Sequence Edits in a Helical Minibinder Directed at a FUSC Family Protein

The site considered here sets two chemical demands side by side. Much of the target surface is a helical patch rich in isoleucine, alanine and other nonpolar residues, which calls for close hydrophobic packing. Along one side of it lie basic residues, arginine and lysine, which call for negative charge. A binder that meets both with a single helix must place each kind of side chain opposite its proper partner. The target is a FUSC family protein from Bacteroidota, possibly one domain of it, and the binder is a 76-residue minibinder.

Target sequence: MEQKEPGALTNEELVQAIKKMKTTRFYDAGIIGFLIGVACYGTIKGGFGIFTFIPLVYIPIATKNTKKYTALKEQLKERGL
Starting binder sequence: PPLSAEEAIPIIILIIIKMIEDIIRIIRRYREEGGSPDDMMDEIIDVIFETLIKIQIVIVAVALNKEEERRRRQQQ

Folding the sequences together gives this model.
Amino acid sequence: MEQKEPGALTNEELVQAIKKMKTTRFYDAGIIGFLIGVACYGTIKGGFGIFTFIPLVYIPIATKNTKKYTALKEQLKERGL
Amino acid sequence: PPLSAEEAIPIIILIIIKMIEDIIRIIRRYREEGGSPDDMMDEIIDVIFETLIKIQIVIVAVALNKEEERRRRQQQ
């Protein structure tokens, strides 16, 4: 198993993973917001451009991170932490 | 379907207003229930992601409309 499932983590590893993923989600929201702002401006003023689609590439990555975070939080609740 | 920039602006404004309403509702619920601030922030971030995705869809629709208009003008 190259990547541990949330249930295979020790309690200390689980808490640290949740902390790290919370920070990642915060940055993901900020990054996507910035990219969408640039895409919005560029599309309205300059028309069709590469910046229009850059947020679409990042959104699946952020969704995957959110799913991982949710799974970690469920494990935390199951352990009573 | 393609969307003009003039049509997109009110749609984006409504999407942002809906996001703000949802965030206020989440904050009020957690203040009234005394829930964890951590869970409140999780729900707020979820609403923000949903809003950003909706806005991105609108931006793509505007871009497609502008590309269609550019193609038509080049054919004249």

In the starting model, the binder's helix 2 carries nearly the whole interface. Its acidic residues D38, D39, D42 and D46 pair with target K22, R25 and K73, and D42 also engages target Y69. Further along, F49, L52, I53, I55, Q56, I59, V60, V62 and A63 cover the nonpolar patch, with Q56 adding a hydrogen bond to the target backbone at T52. K66 makes hydrogen bonds to the backbone of target T43 and I44. Structures and binding effects alike are computed, the latter judged in silico from how a model rates the interface; nothing is measured. The parent sequence, below, is always the best design so far.

1. The first variant combines D46Y and Q56M, and the pair is expected to weaken binding. The parent sequence stays as it is. In it, the binder's D46 forms a salt bridge with target R25, while Q56 packs on target I36, P55, L56 and I59 and hydrogen-bonds to the backbone of T52. The model gives no reliable placement for the variant, so its new contacts cannot be read. A plausible reason for the loss is that tyrosine lacks the charge that pairs with R25 and methionine lacks the amide that bonds to T52, but the two edits are not separated.

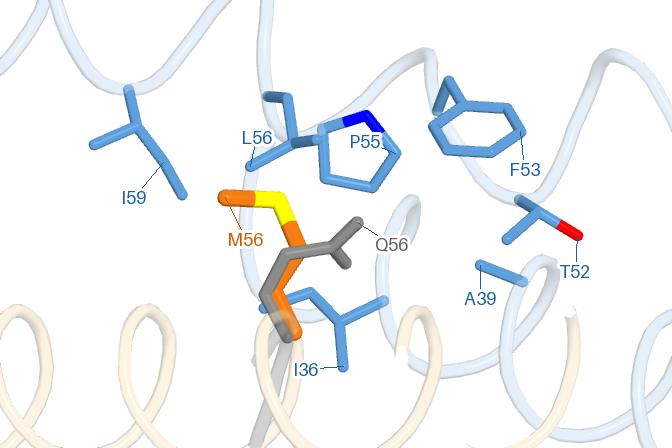
Close-up of the binder edit Q56M laid onto the earlier design's pose, with the old side chain in gray, the new one in orange and target residues I36, A39, T52, F53, P55, L56 and I59 in blue. Each close-up shows one of several predicted models, with close polar atoms joined by dashes; the discussion ignores those that don't recur across predictions.

2. Relative to the parent sequence, D39Y together with Q56W probably binds worse, by prediction, and neither edit is kept. The binder's D39 forms a salt bridge with target K73, which an uncharged tyrosine cannot replace. At position 56, tryptophan brings a large aromatic surface in place of glutamine's amide. Again the modelled pose is too uncertain to show what either new side chain touches. The lost charge may contribute, though this variant cannot divide the blame between the two positions.

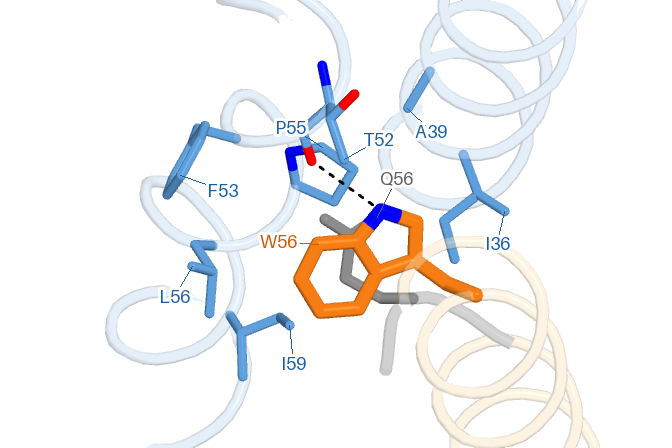
Close-up of the binder edit Q56W, with target residues I36, A39, T52, F53, P55, L56 and I59.

3. In the presence of L52Q, predicted binding to the target appears enhanced, and Q52 enters the parent sequence. The original L52 packs on target I32, G33 and I36. Glutamine keeps the contacts with I32 and I36, gives up G33, and gains a hydrogen bond from its side chain to the backbone of target A29. The likely benefit is that the polar end of glutamine finds a partner while the rest of the side chain still covers the two isoleucines.

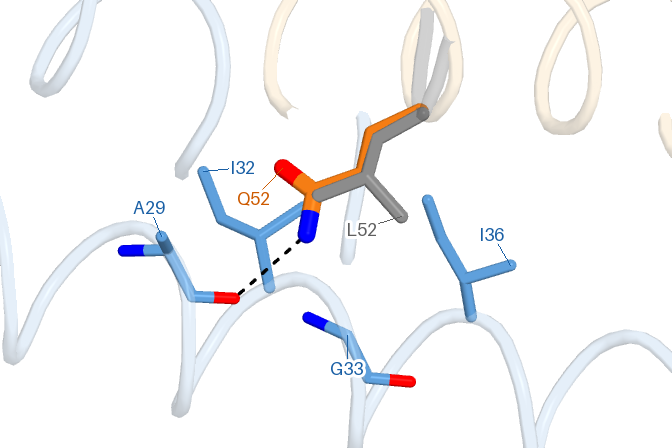
Close-up of the binder edit L52Q, with target residues A29, I32, G33 and I36.

4. D46M, when placed in the parent sequence, shifts predicted binding strongly in the unfavorable direction, and D46 is retained. This variant tests position 46 alone. The aspartate's salt bridge with target R25 is its one listed contact, and methionine, being uncharged, cannot form it. The modelled pose is not dependable enough to show what methionine does instead. Loss of the charge pair is the simplest explanation for the large penalty.

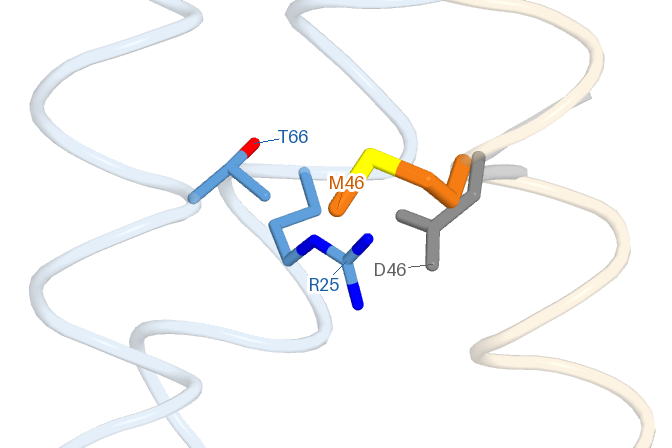
Close-up of the binder edit D46M, with target residues R25 and T66.

5. The pair L3P and N65H is expected to improve binding by a large margin, and both edits are carried forward. Position 3 lies in a loop and position 65 in helix 2, and neither residue has a steady contact with the target before or after the change. Elsewhere the model even loses some packing: F49 on target A62, I53 on target I59, and K66 on target I44. The contacts therefore do not explain the gain, and nothing here shows which of the two edits matters.

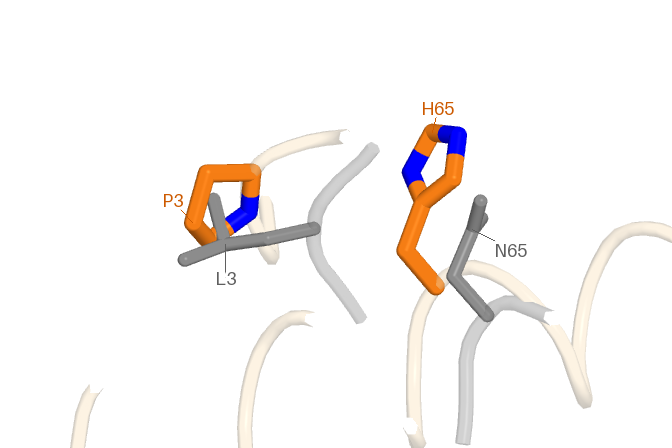
Close-up of the binder edits L3P and N65H, with no target residue close enough to be drawn.

6. Relative to the parent sequence, the combination of A5P, V60I, A61L and L64I probably binds better, as predicted, and all four edits are kept. P5, in helix 1, still packs on target I44, as A5 does. I60 retains the contact of V60 with target F53 and adds one with L56. L61 and I64, like the residues they replace, have no steady target contact. F49 loses its packing on target R25, and Q56 its packing on target I59. The larger side chain at position 60 may help by covering more nonpolar surface, but the four edits arrive together and none can be credited alone.

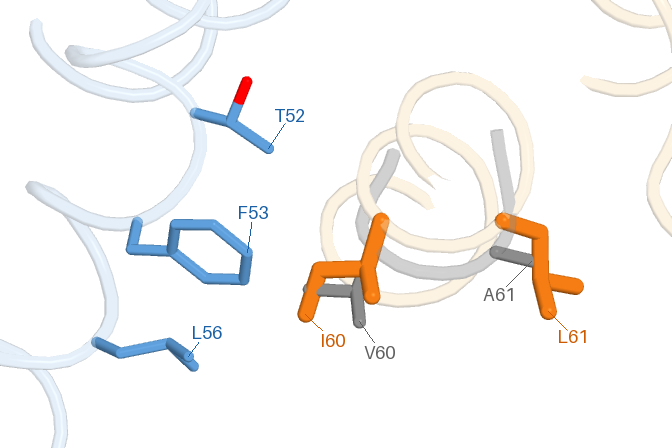
Close-up of the binder edits V60I and A61L, with target residues T52, F53 and L56.

7. In the presence of I45V, F49I, Q52L and Q56H, predicted binding to the target appears greatly diminished, and the parent sequence is unchanged. V45 still packs on target R25. H56 keeps the hydrogen bond to the backbone of T52 and gains packing on target I36 and I59. L52 recovers G33 but gives up the hydrogen bond to the backbone of A29, and I49 holds only A29 where F49 also packs on D28 and I32. D42 loses its salt bridge with target R25 as well. The reduced contact at position 49 is one possible cause among several.

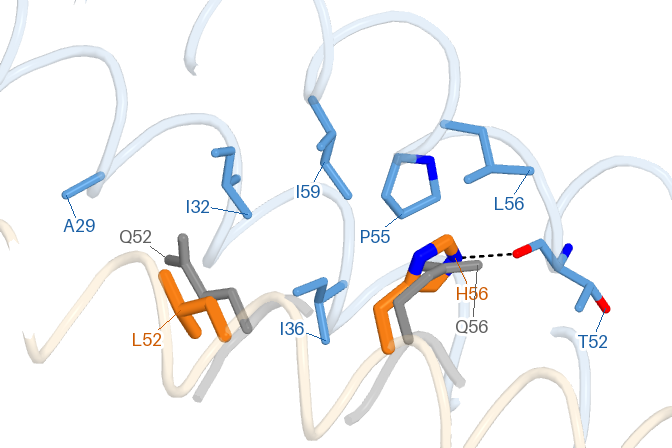
Close-up of the binder edits Q56H and Q52L, with target residues A29, I32, I36, T52, P55, L56 and I59.

8. F49I, Q52G, Q56F and I59V, when placed together in the parent sequence, shift predicted binding far in the unfavorable direction, and none is kept. The parent residues include two hydrogen-bonding glutamines and two nonpolar side chains, F49 and I59, the latter packed on target A39, C40 and T43. The variant has no trustworthy modelled pose, so replacement contacts remain unknown. Glycine has no side chain with which to bond or pack, and phenylalanine has no amide; either loss could contribute, as could the smaller residues at 49 and 59.

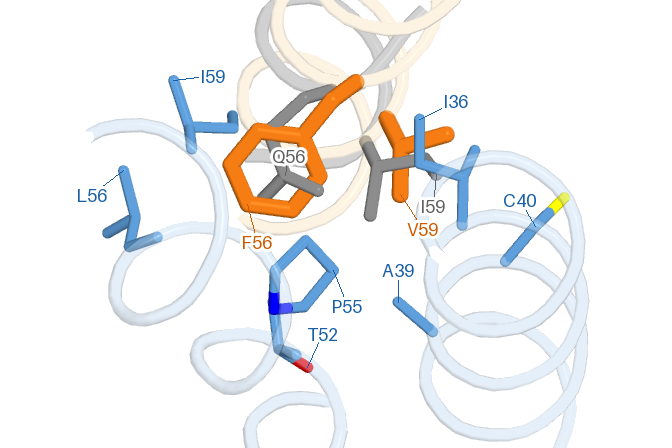
Close-up of the binder edits Q56F and I59V, with target residues I36, A39, C40, T52, P55, L56 and I59.

9. D46E is expected to weaken binding, and aspartate stays in the parent sequence. The edit preserves the negative charge but lengthens the side chain. In the model, the salt bridge between D46 and target R25 gives way to only a marginal contact between E46 and the same arginine. Charge alone thus appears insufficient here; the shorter acid probably suits the spacing better.

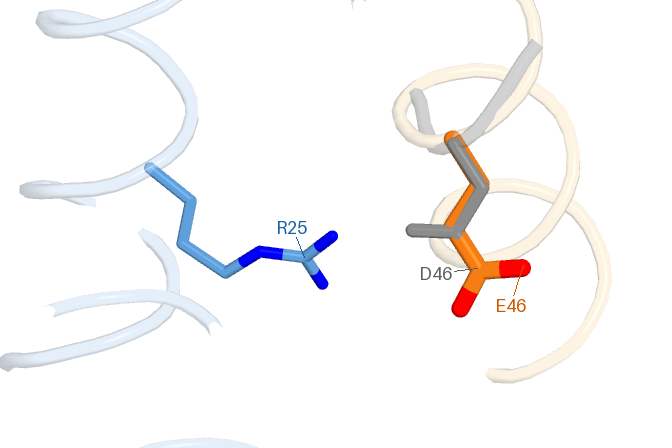
Close-up of the binder edit D46E, with target residue R25.

10. Relative to the parent sequence, I59M probably binds much worse, by prediction, and I59 remains. Methionine keeps the packing on target C40 and T43, loses A39 and gains T52. Around it, Q56 gains packing on target I59 and K66 on F48, while V62 loses T43 and K66 loses both hydrogen bonds to the backbone of T43 and I44. Methionine is nonpolar too, so hydrophobic character by itself does not secure this position; its different shape may disturb the neighboring contacts.

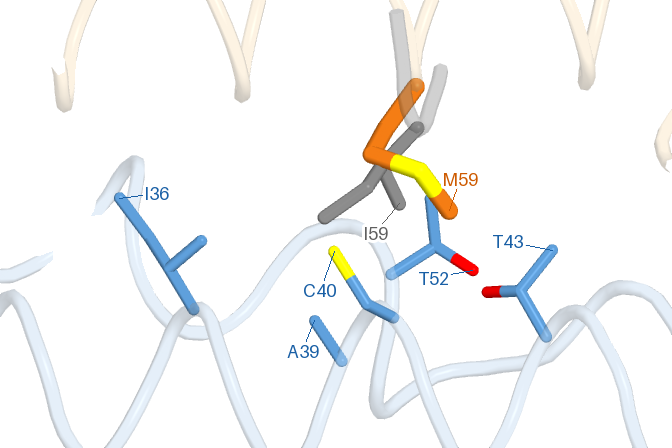
Close-up of the binder edit I59M, with target residues I36, A39, C40, T43 and T52.

11. In the presence of F49I alone, predicted binding to the target appears greatly diminished, and F49 is retained. Phenylalanine packs on target D28, A29 and I32; the model offers no reliable pose from which to read the contacts of isoleucine. Since both residues are nonpolar, the probable difference is the broad aromatic ring, which isoleucine lacks. The single edit also shows that this change is enough for a large predicted loss without the others that accompany it in variants 7 and 8.

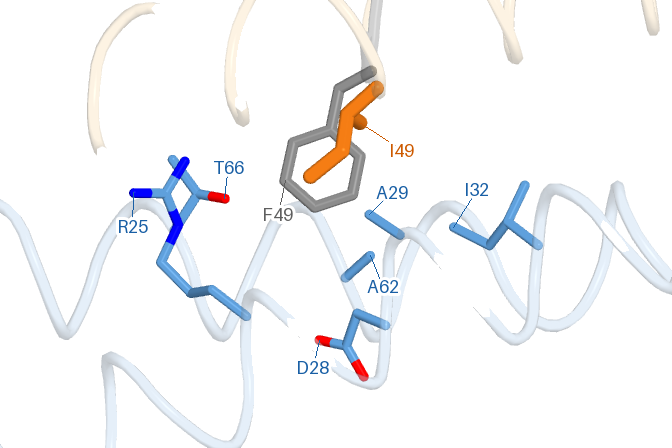
Close-up of the binder edit F49I, with target residues R25, D28, A29, I32, A62 and T66.

12. A63Y, when placed in the parent sequence, leaves predicted binding about where it was, and the edit is not adopted. A63 packs on target T52. Tyrosine keeps that contact and adds G49 and F53, while the binder's I9 gains packing on target I44. The extra contacts bring no clear predicted benefit, and the contact list does not say what offsets them.

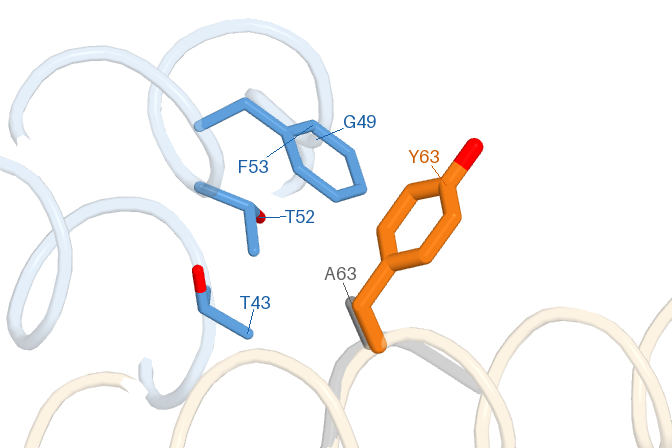
Close-up of the binder edit A63Y, with target residues T43, G49, T52 and F53.

13. A63S is expected to leave binding about as it is, and alanine stays in the parent sequence. Serine makes only slight contact with target T43, T52 and F53, and K66 loses its hydrogen bond to the backbone of I44. Serine is small and uncharged, like alanine, which may be why the position tolerates it.

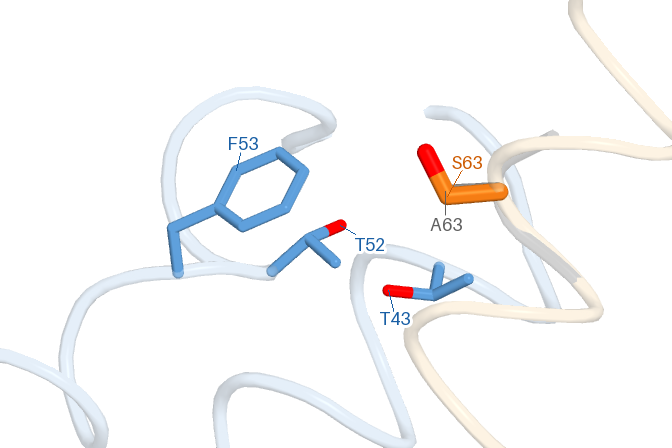
Close-up of the binder edit A63S, with target residues T43, T52 and F53.

14. Relative to the parent sequence, the combination of I45V, D46F, Q52K and A63Y probably binds much worse, by prediction, and all four edits are set aside. The parent's I45 packs on target R25, D46 pairs with that arginine, and Q52 bonds to the backbone of A29 while packing on I32 and I36. No reliable pose shows what replaces these contacts. A63Y alone is nearly neutral in variant 12, so the loss more likely involves the other edits, among them D46F, which removes the charge facing R25.

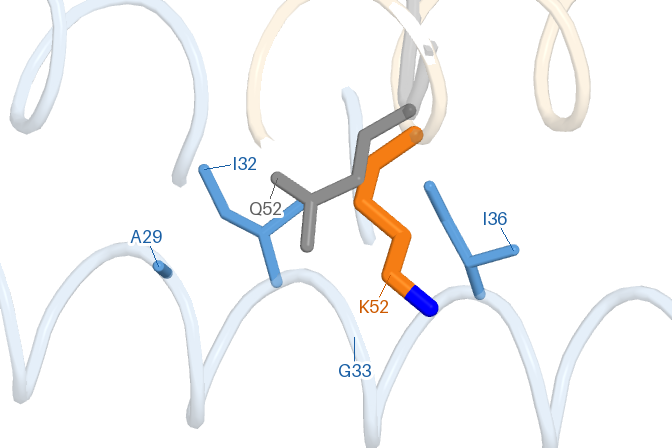
Close-up of the binder edit Q52K laid onto the earlier design's pose, with target residues A29, I32, G33 and I36.

15. In the presence of D42E, predicted binding to the target appears diminished, and D42 is kept. Aspartate forms salt bridges with target R25 and K73, and both hydrogen-bonds to and packs on Y69. Glutamate retains the K73 salt bridge and the packing on Y69 but loses the other two interactions; Q56 gains packing on target I59. The added length probably costs the residue its ability to serve all its partners at once.

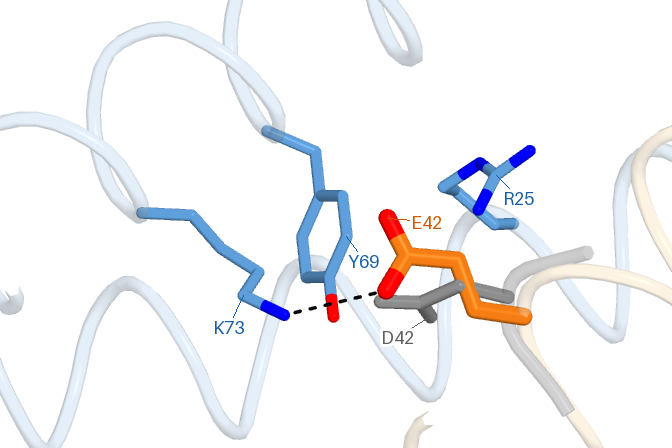
Close-up of the binder edit D42E, with target residues R25, Y69 and K73.

16. A63R, when placed in the parent sequence, shifts predicted binding far in the unfavorable direction, and alanine stays. Arginine makes only faint contact with target T43, G49 and T52. F49 gains packing on target A62 and I53 on target I59, but I60 loses F53 and K66 loses its hydrogen bond to the backbone of I44. The likely difficulty is a positive charge with no acidic partner among its contacts, whereas the uncharged tyrosine and serine are tolerated.

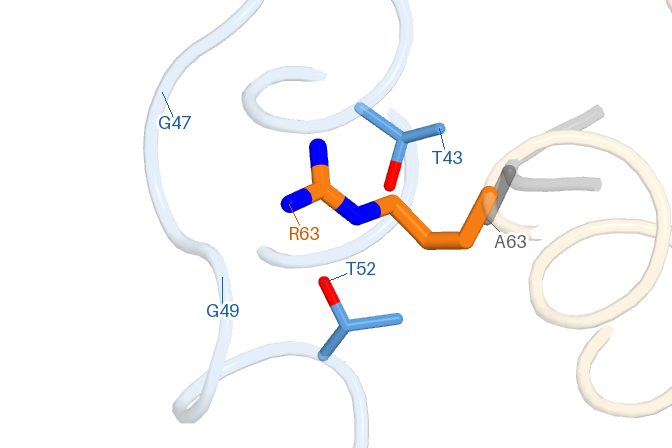
Close-up of the binder edit A63R, with target residues T43, G47, G49 and T52.

The best design overall is the parent sequence as it stands after variant 6. It carries L3P, A5P, L52Q, V60I, A61L, L64I and N65H, and is predicted to bind far better than the starting design.

Final binder sequence: PPPSPEEAIPIIILIIIKMIEDIIRIIRRYREEGGSPDDMMDEIIDVIFETQIKIQIVIILVAIHKEEERRRRQQQ

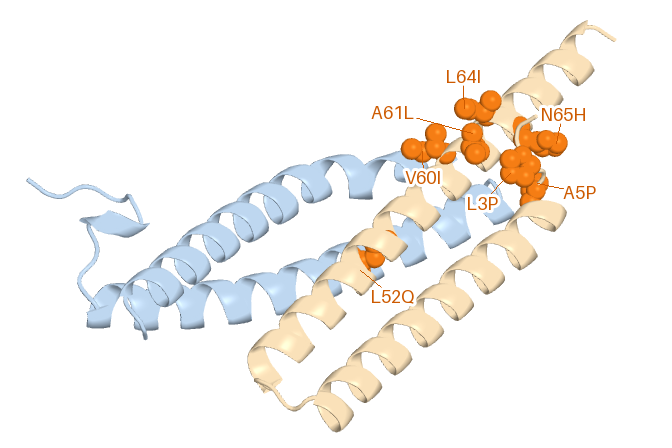
The whole final complex, with the target in pale blue, the binder in pale orange and the side chains that differ from the start as orange spheres.

What the predictions favor is a helix 2 with two distinct regions. The first is acidic. Aspartate at 46 faces target R25, and aspartate at 42 serves R25, K73 and Y69 together. Glutamate is predicted to be worse at both positions, so length matters as well as charge, and an uncharged residue at 46 fares poorly in every variant that has one. D38 and D39 pair with K22 and K73; D38 is never tested, and D39 only alongside an edit at 56.

The second region is nonpolar, with polar groups at chosen points. Position 49 favors phenylalanine over isoleucine against D28, A29 and I32. Position 59 favors isoleucine over methionine against A39, C40 and T43; valine there is tried only in company. Position 52 favors glutamine, which packs on I32 and I36 and bonds to the backbone of A29. Glutamine at 56 bonds to the backbone of T52, and every variant that replaces it is predicted to be worse, but always with other edits present, so its own importance is unsettled. Isoleucine at 60 packs well on F53 and L56, with the same reservation.

Position 63 accepts alanine, serine or tyrosine, but arginine is best avoided. Finally, residues away from the target deserve attention: L3P and N65H together accompany a large predicted gain that no direct contact explains.